# Side-chain changes in a minibinder against a Dyella DUF2845 protein

Target, a DUF2845 domain-containing protein from unclassified Dyella (possibly a single domain of it): MRRLVLMSVLALASVAAHAASTLRIGSQVLTVGESASRAIQLLGEPSFKEPIETRHGGYVGQRWQYQRENSQVTTLTVIGGKVTKIEELSN

Starting minibinder, 93 residues: EPPPKIEDYNEEQAAVLDEFLEAVDKGEPVSDEQFEAVRELMIFAYKLAGLDLEELLEKWERDPRAMSYEELRNNVRSVKNMLEYFAEEAEAQ

Modelled complex:
Amino acid sequence: MRRLVLMSVLALASVAAHAASTLRIGSQVLTVGESASRAIQLLGEPSFKEPIETRHGGYVGQRWQYQRENSQVTTLTVIGGKVTKIEELSN
Amino acid sequence: EPPPKIEDYNEEQAAVLDEFLEAVDKGEPVSDEQFEAVRELMIFAYKLAGLDLEELLEKWERDPRAMSYEELRNNVRSVKNMLEYFAEEAEAQ
Repeated sequence: MRRLVLMSVLALASVAAHAASTLRIGSQVLTVGESASRAIQLLGEPSFKEPIETRHGGYVGQRWQYQRENSQVTTLTVIGGKVTKIEELSN
Repeated sequence: EPPPKIEDYNEEQAAVLDEFLEAVDKGEPVSDEQFEAVRELMIFAYKLAGLDLEELLEKWERDPRAMSYEELRNNVRSVKNMLEYFAEEAEAQ
């Protein structure tokens, strides 16, 4: 019986991420193209940062993860000191 | 003008970036043709990433030869890494 293989495949399929051009934070908005400093002003320090590297180890930028209310996760892609992508994930 | 696509980035353009970086690393003169070719690739990468072109062009239009070789190397290497990352992302889809 190979039950573990089926469970691994199903777990990967259960998560949906949505790219957005804006993120609302109370009465304010973070928009793709804004500075990393602006993101910190609006969201604070991220819960988790990880580097983005090429497959040969070349540094590209960072992913910043924020734990939001109601088990939501917001991930910002930060390249060249700017927010280049906003992804929202809810479970 | 159609938006840039990572599929338009090829081995010949990657070699342009590598040759520029090699010249800078050796402290060799960089030709006007090499500067222009790299500038075009910087613009292409910034458009792909959604970065501010005005900020890029202010630095590279005035006098790119006024930048130190260290600044040139860092700027061009960042763009090379960025383009490689986008190419890798496209392969994974």

The site lay on the target's strands and loops, spanning Ile52 to Arg63 and Ile79 to Lys85, plus Val32 and Gly33. The binder approached it mainly through helix 4, with a further contact from the loop after helix 2. All structures and binding outcomes here were computed rather than measured. Each variant was made from, and compared with, the best design at that point, called the parent.

## 1. Glu84 to Lys

Honestly, the Glu84 to Lys mutant looked like a large step backward in predicted binding. In the parent, this helix 4 glutamate rested against the target's Thr54; with lysine, the complex could not be modelled confidently. Reversing the charge near the target's Arg55 and His56 may have been unfavorable.

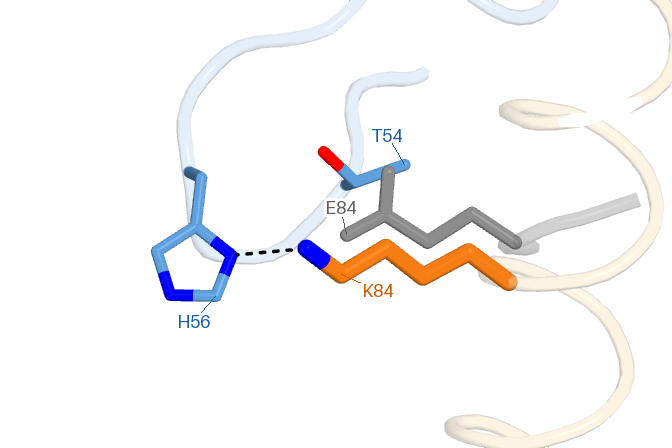
Glu84 to Lys beside the target's Thr54 and His56, with the old side chain gray, the new one orange and target residues blue. Each close-up shows one of several predicted models, with close polar atoms joined by dashes; the text follows the consensus of the predictions, so the two can differ.

## 2. Asp52 to Glu

Asp52 to Glu had essentially no effect on predicted binding. Both acids only grazed the target's Lys82 from this binder loop, so the extra methylene apparently added nothing. The parent kept Asp52.

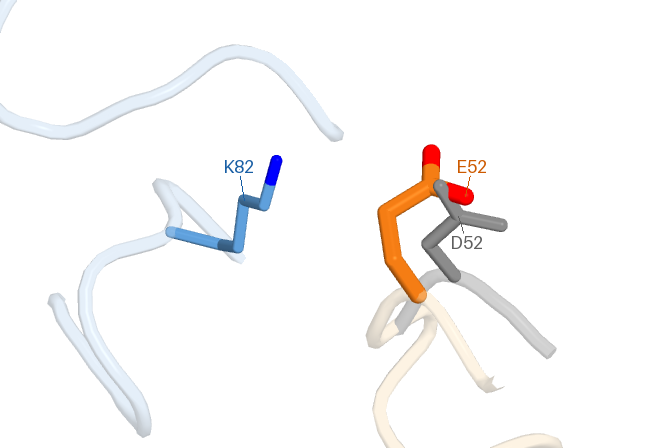
Asp52 to Glu near the target's Lys82.

## 3. Asn81 to Met

Predicted binding verdict, Asn81 to Met in the binder: much worsened. From helix 4, the asparagine had lain against the target's Gly58 and hydrogen-bonded to the backbone of Tyr59. Methionine has no amide to make that bond, which may explain why no reliable pose emerged.

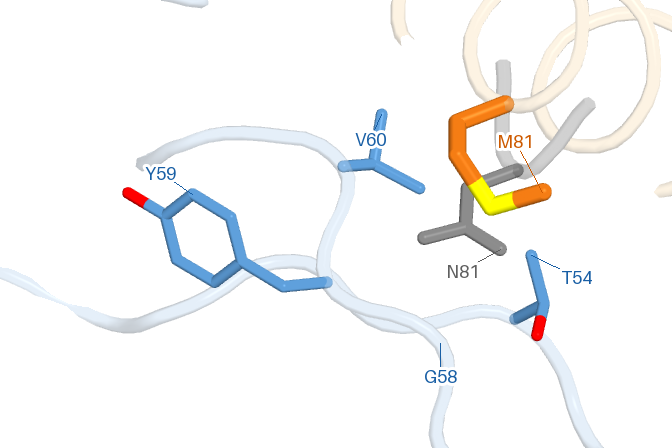
Asn81 to Met with the target's Thr54, Gly58, Tyr59 and Val60.

## 4. Asn81 to Val

With Asn81 to Val on the binder, predicted affinity fell far below the parent's, and the pose was again uncertain. A long hydrophobic side chain and a short one had both fared badly, suggesting that the bond to the target's Tyr59 backbone mattered more than size.

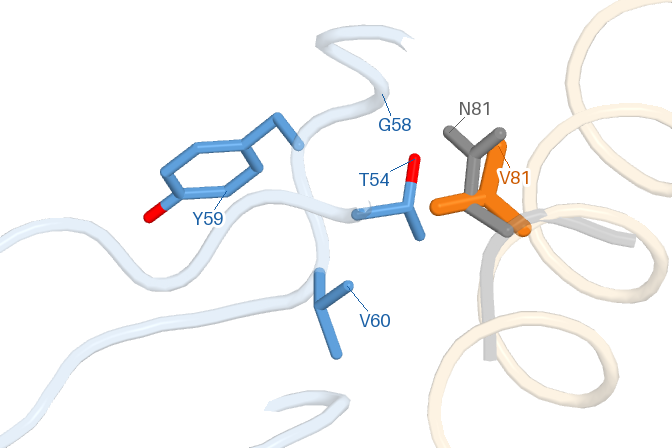
Asn81 to Val with the target's Thr54, Gly58, Tyr59 and Val60.

## 5. Glu12 to Asp

The Glu12 to Asp mutant looked like a wash in the predictions. Neither residue made lasting contact with the target from helix 1, and the charge was preserved. The change was not kept.

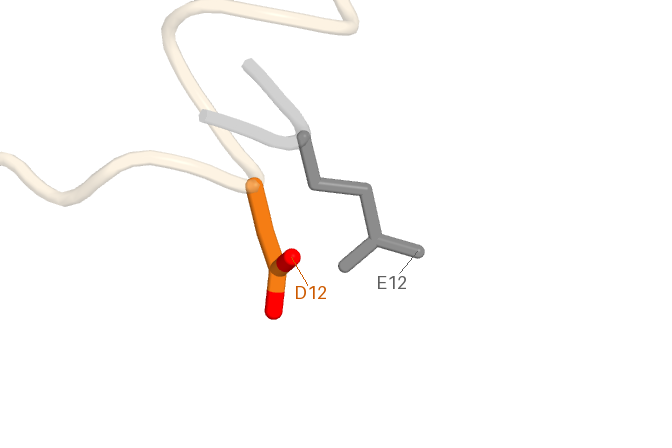
Glu12 to Asp, with no target residue close enough to draw.

## 6. Glu84 to Leu

Glu84 to Leu weakened predicted binding, though less than lysine had. The glutamate's contact with the target's Thr54 gave way to an uncertain pose. Leucine is of similar size but nonpolar, so bulk alone seemed insufficient beside this polar target loop.

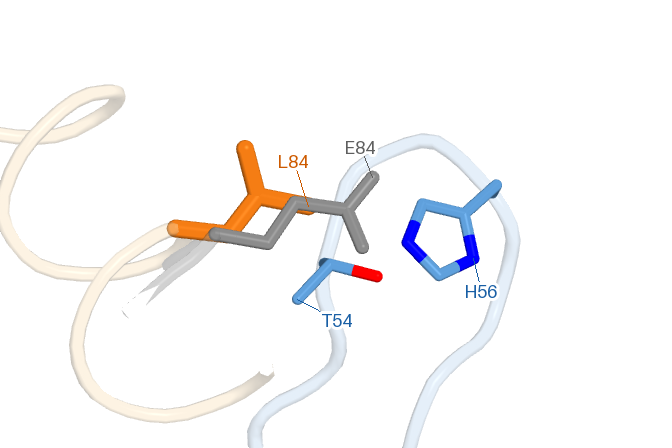
Glu84 to Leu beside the target's Thr54 and His56.

## 7. Ala49 to Arg

Computed binding verdict, Ala49 to Arg in the binder: worsened. The helix 2 alanine had only brushed the target's Thr84, and the arginine variant had no dependable placement. A long cation may sit poorly near the target's Lys82 and Lys85, but the contacts did not establish a cause.

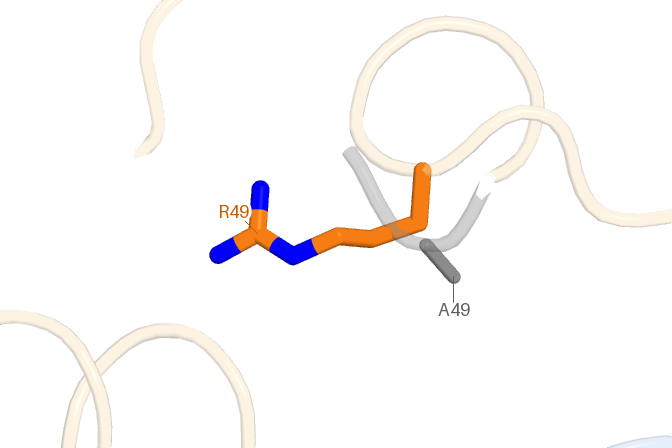
Ala49 to Arg, with no target residue near enough to show.

## 8. Glu88 to Ile

For the binder variant Glu88 to Ile, expected affinity dropped sharply relative to the parent. This helix 4 glutamate had packed against the target's Thr54 and Arg55, making both a salt bridge and a backbone hydrogen bond with the arginine. An isoleucine side chain can make neither, a likely reason the model lost confidence in the complex.

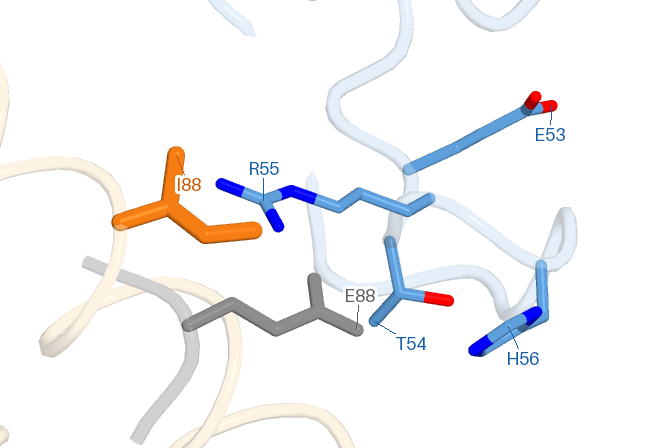
Glu88 to Ile with the target's Glu53, Thr54, Arg55 and His56.

## 9. Glu84 to Phe

The Glu84 to Phe mutant looked like a step backward in modelled binding, with no trustworthy pose. An aromatic ring did not substitute for glutamate against the target's Thr54. Both nonpolar replacements had hurt and the positive one had hurt more, consistent with a preference for an acid here.

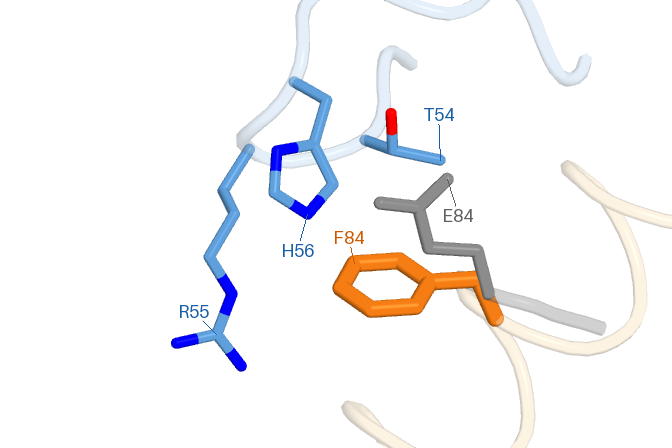
Glu84 to Phe beside the target's Thr54, Arg55 and His56.

## 10. Gly50 to Leu

Gly50 to Leu greatly weakened predicted binding and left the binder's placement unresolved. The loop glycine had made only glancing contact with the target's Gly33, too little to explain the loss. Glycine allows backbone angles that leucine disfavors, so the turn after helix 2 may have depended on it.

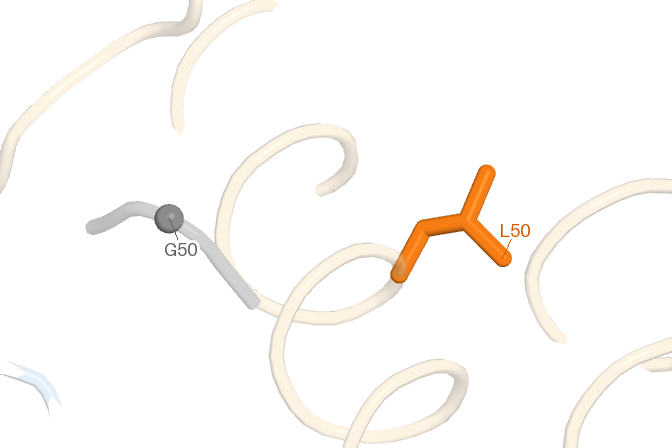
Gly50 to Leu, with the variant overlaid on the parent's pose and no target residue close enough to draw.

## 11. Leu51 to Val

Predicted binding verdict, Leu51 to Val in the binder: worsened. The loop leucine had leaned on the target's Lys82, whose side chain offers a nonpolar stretch below its charged tip. Valine gave no well-defined complex, perhaps because it was too short to reach that surface.

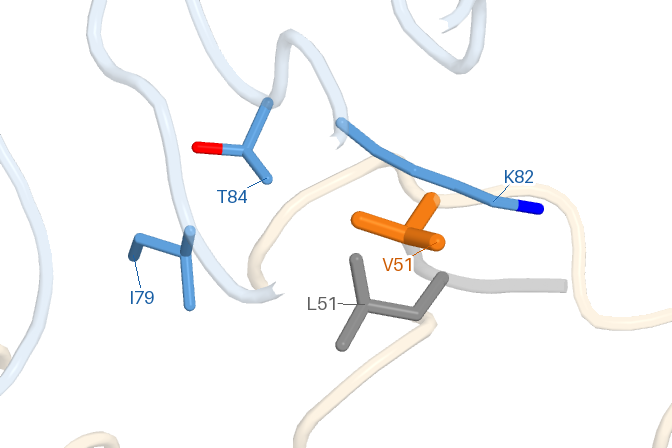
Leu51 to Val with the target's Ile79, Lys82 and Thr84.

## 12. Leu51 to Trp

With Leu51 to Trp on the binder, predicted affinity rose far above the parent's. Tryptophan kept the contact with the target's Lys82, extended the packing to Ile79 and hydrogen-bonded to Thr84. The indole pairs a broad nonpolar face with an NH donor, which plausibly suited this mixed patch of strand. This variant became the parent.

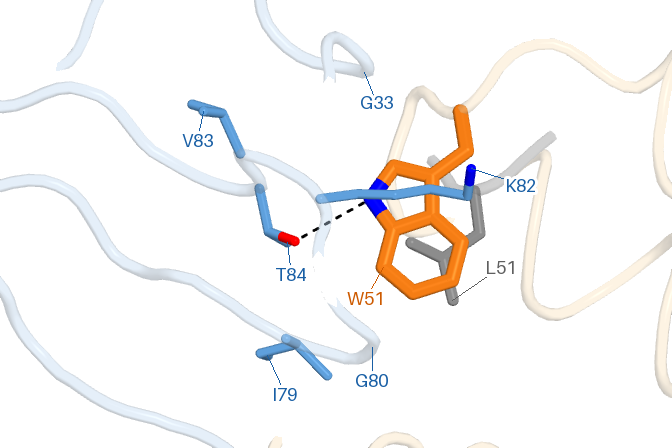
Leu51 to Trp among target residues including Ile79, Lys82 and Thr84.

## 13. Ser78 to Thr

Honestly, the Ser78 to Thr mutant looked like an improvement in predicted binding. The helix 4 serine had skimmed the target's Gly80, while threonine lightly touched both Gly80 and Ile79. The added methyl may have filled a little space, though such faint contacts did not fully explain the gain. The new parent carried Trp51 and Thr78.

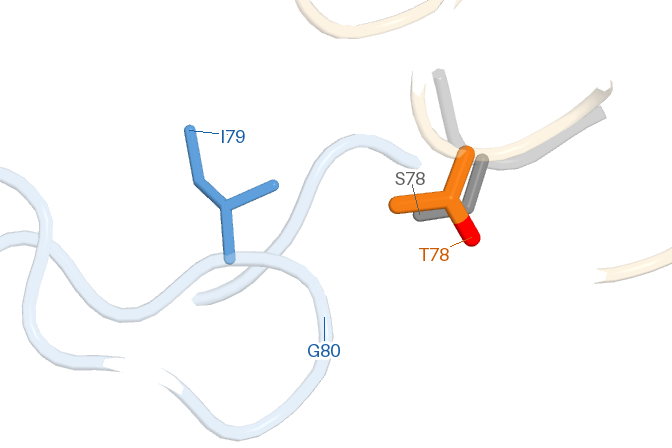
Ser78 to Thr near the target's Ile79 and Gly80.

## 14. Tyr85 to Gly

Tyr85 to Gly severely weakened predicted binding. The helix 4 tyrosine had covered the target's Ile52 and Val60 and hydrogen-bonded to Arg63; without it, no convincing pose was found. Glycine removed both ring and hydroxyl and may also have loosened the helix, so these effects could not be separated.

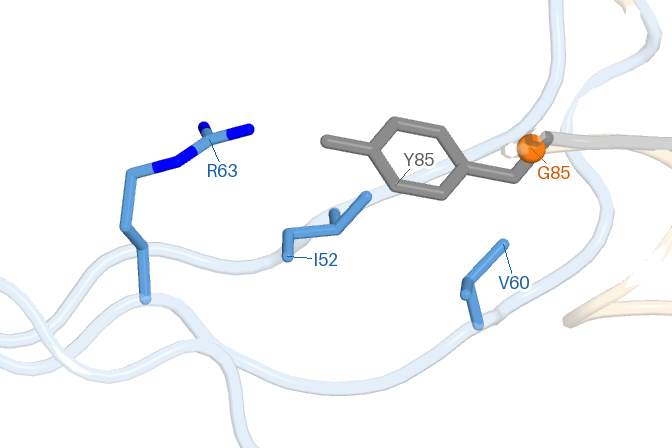
Tyr85 to Gly, overlaid on the parent's pose, with the target's Ile52, Val60 and Arg63.

## 15. Trp51 to Gly

Modelled binding verdict, Trp51 to Gly in the binder: much worsened. Glycine left no side chain to pack against the target's Ile79 and Lys82 or bond to Thr84, and the pose became uncertain. Together with valine and leucine, it suggested that this position rewarded reach and surface area.

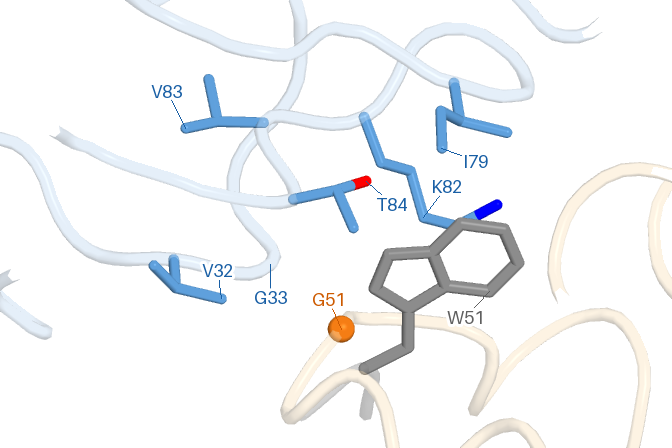
Trp51 to Gly, overlaid on the parent's pose, with target residues including Ile79, Lys82 and Thr84.

## 16. Phe86 to Asn

For the binder variant Phe86 to Asn, predicted affinity fell steeply relative to the parent. The helix 4 phenylalanine had scarcely reached the target's Thr84, and asparagine made no consistent contact, but the interface shifted elsewhere. The binder's Trp51 lost its packing on the target's Ile79 and its hydrogen bond to Thr84, against which it now merely packed. The binder's Asn81 left the target's Gly58, while its Tyr85 picked up the target's Thr77 and Ile79. Phe86 may therefore have supported the binder's own structure, holding the contact residues in position.

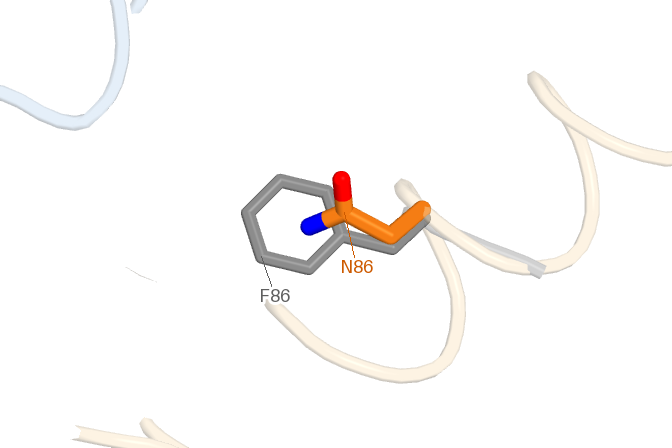
Phe86 to Asn, with the parent binder overlaid on the variant's pose and no target residue close enough to draw.

## The final design

The best design was variant 13, combining Leu51 to Trp with Ser78 to Thr. Its predicted binding was far better than the starting design's, and its interface was modelled with confidence.

Final sequence: EPPPKIEDYNEEQAAVLDEFLEAVDKGEPVSDEQFEAVRELMIFAYKLAGWDLEELLEKWERDPRAMSYEELRNNVRTVKNMLEYFAEEAEAQ

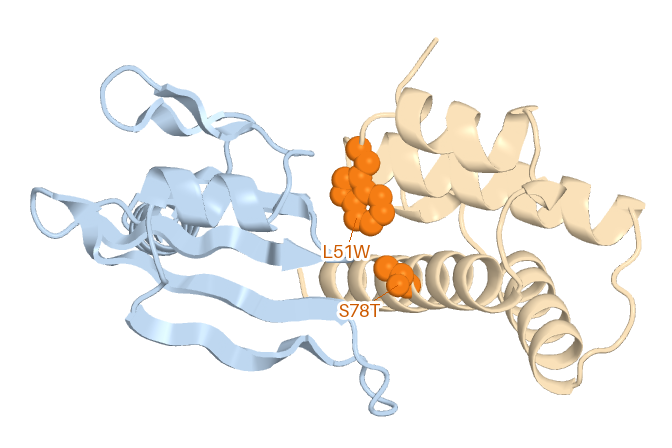
The final complex, with the target pale blue, the binder pale orange and the side chains that differ from the start as orange spheres.

## What the target wants from a binder

The predictions favored a hydrophobic center edged by polar contacts. At binder position 51, they favored a large aromatic with a hydrogen-bond donor, covering the target's Ile79 and Lys82 and bonding to Thr84. On helix 4, they favored Tyr85 over the target's Ile52, Val60 and Arg63, the Asn81 amide against the target's Tyr59 backbone, and threonine over serine at 78. The binder's Met82, never varied, also packed against the target's Ile79.

Acids were preferred along the target's Thr54 to His56 loop. In the final model, the binder's Glu84 hydrogen-bonded to His56, and its Glu88 bonded to the Arg55 backbone, though without the earlier salt bridge. The binder's Glu55, Glu89 and Glu91, all untested, formed salt bridges with the target's Lys82, Lys85 and Arg55, respectively.

The predictions disfavored nonpolar replacements at binder positions 81, 84 and 88, positive charges at 49 and 84, and smaller side chains at 51 and 85. They also favored keeping Gly50 and Phe86, which hardly contacted the target but may have shaped the binding surface.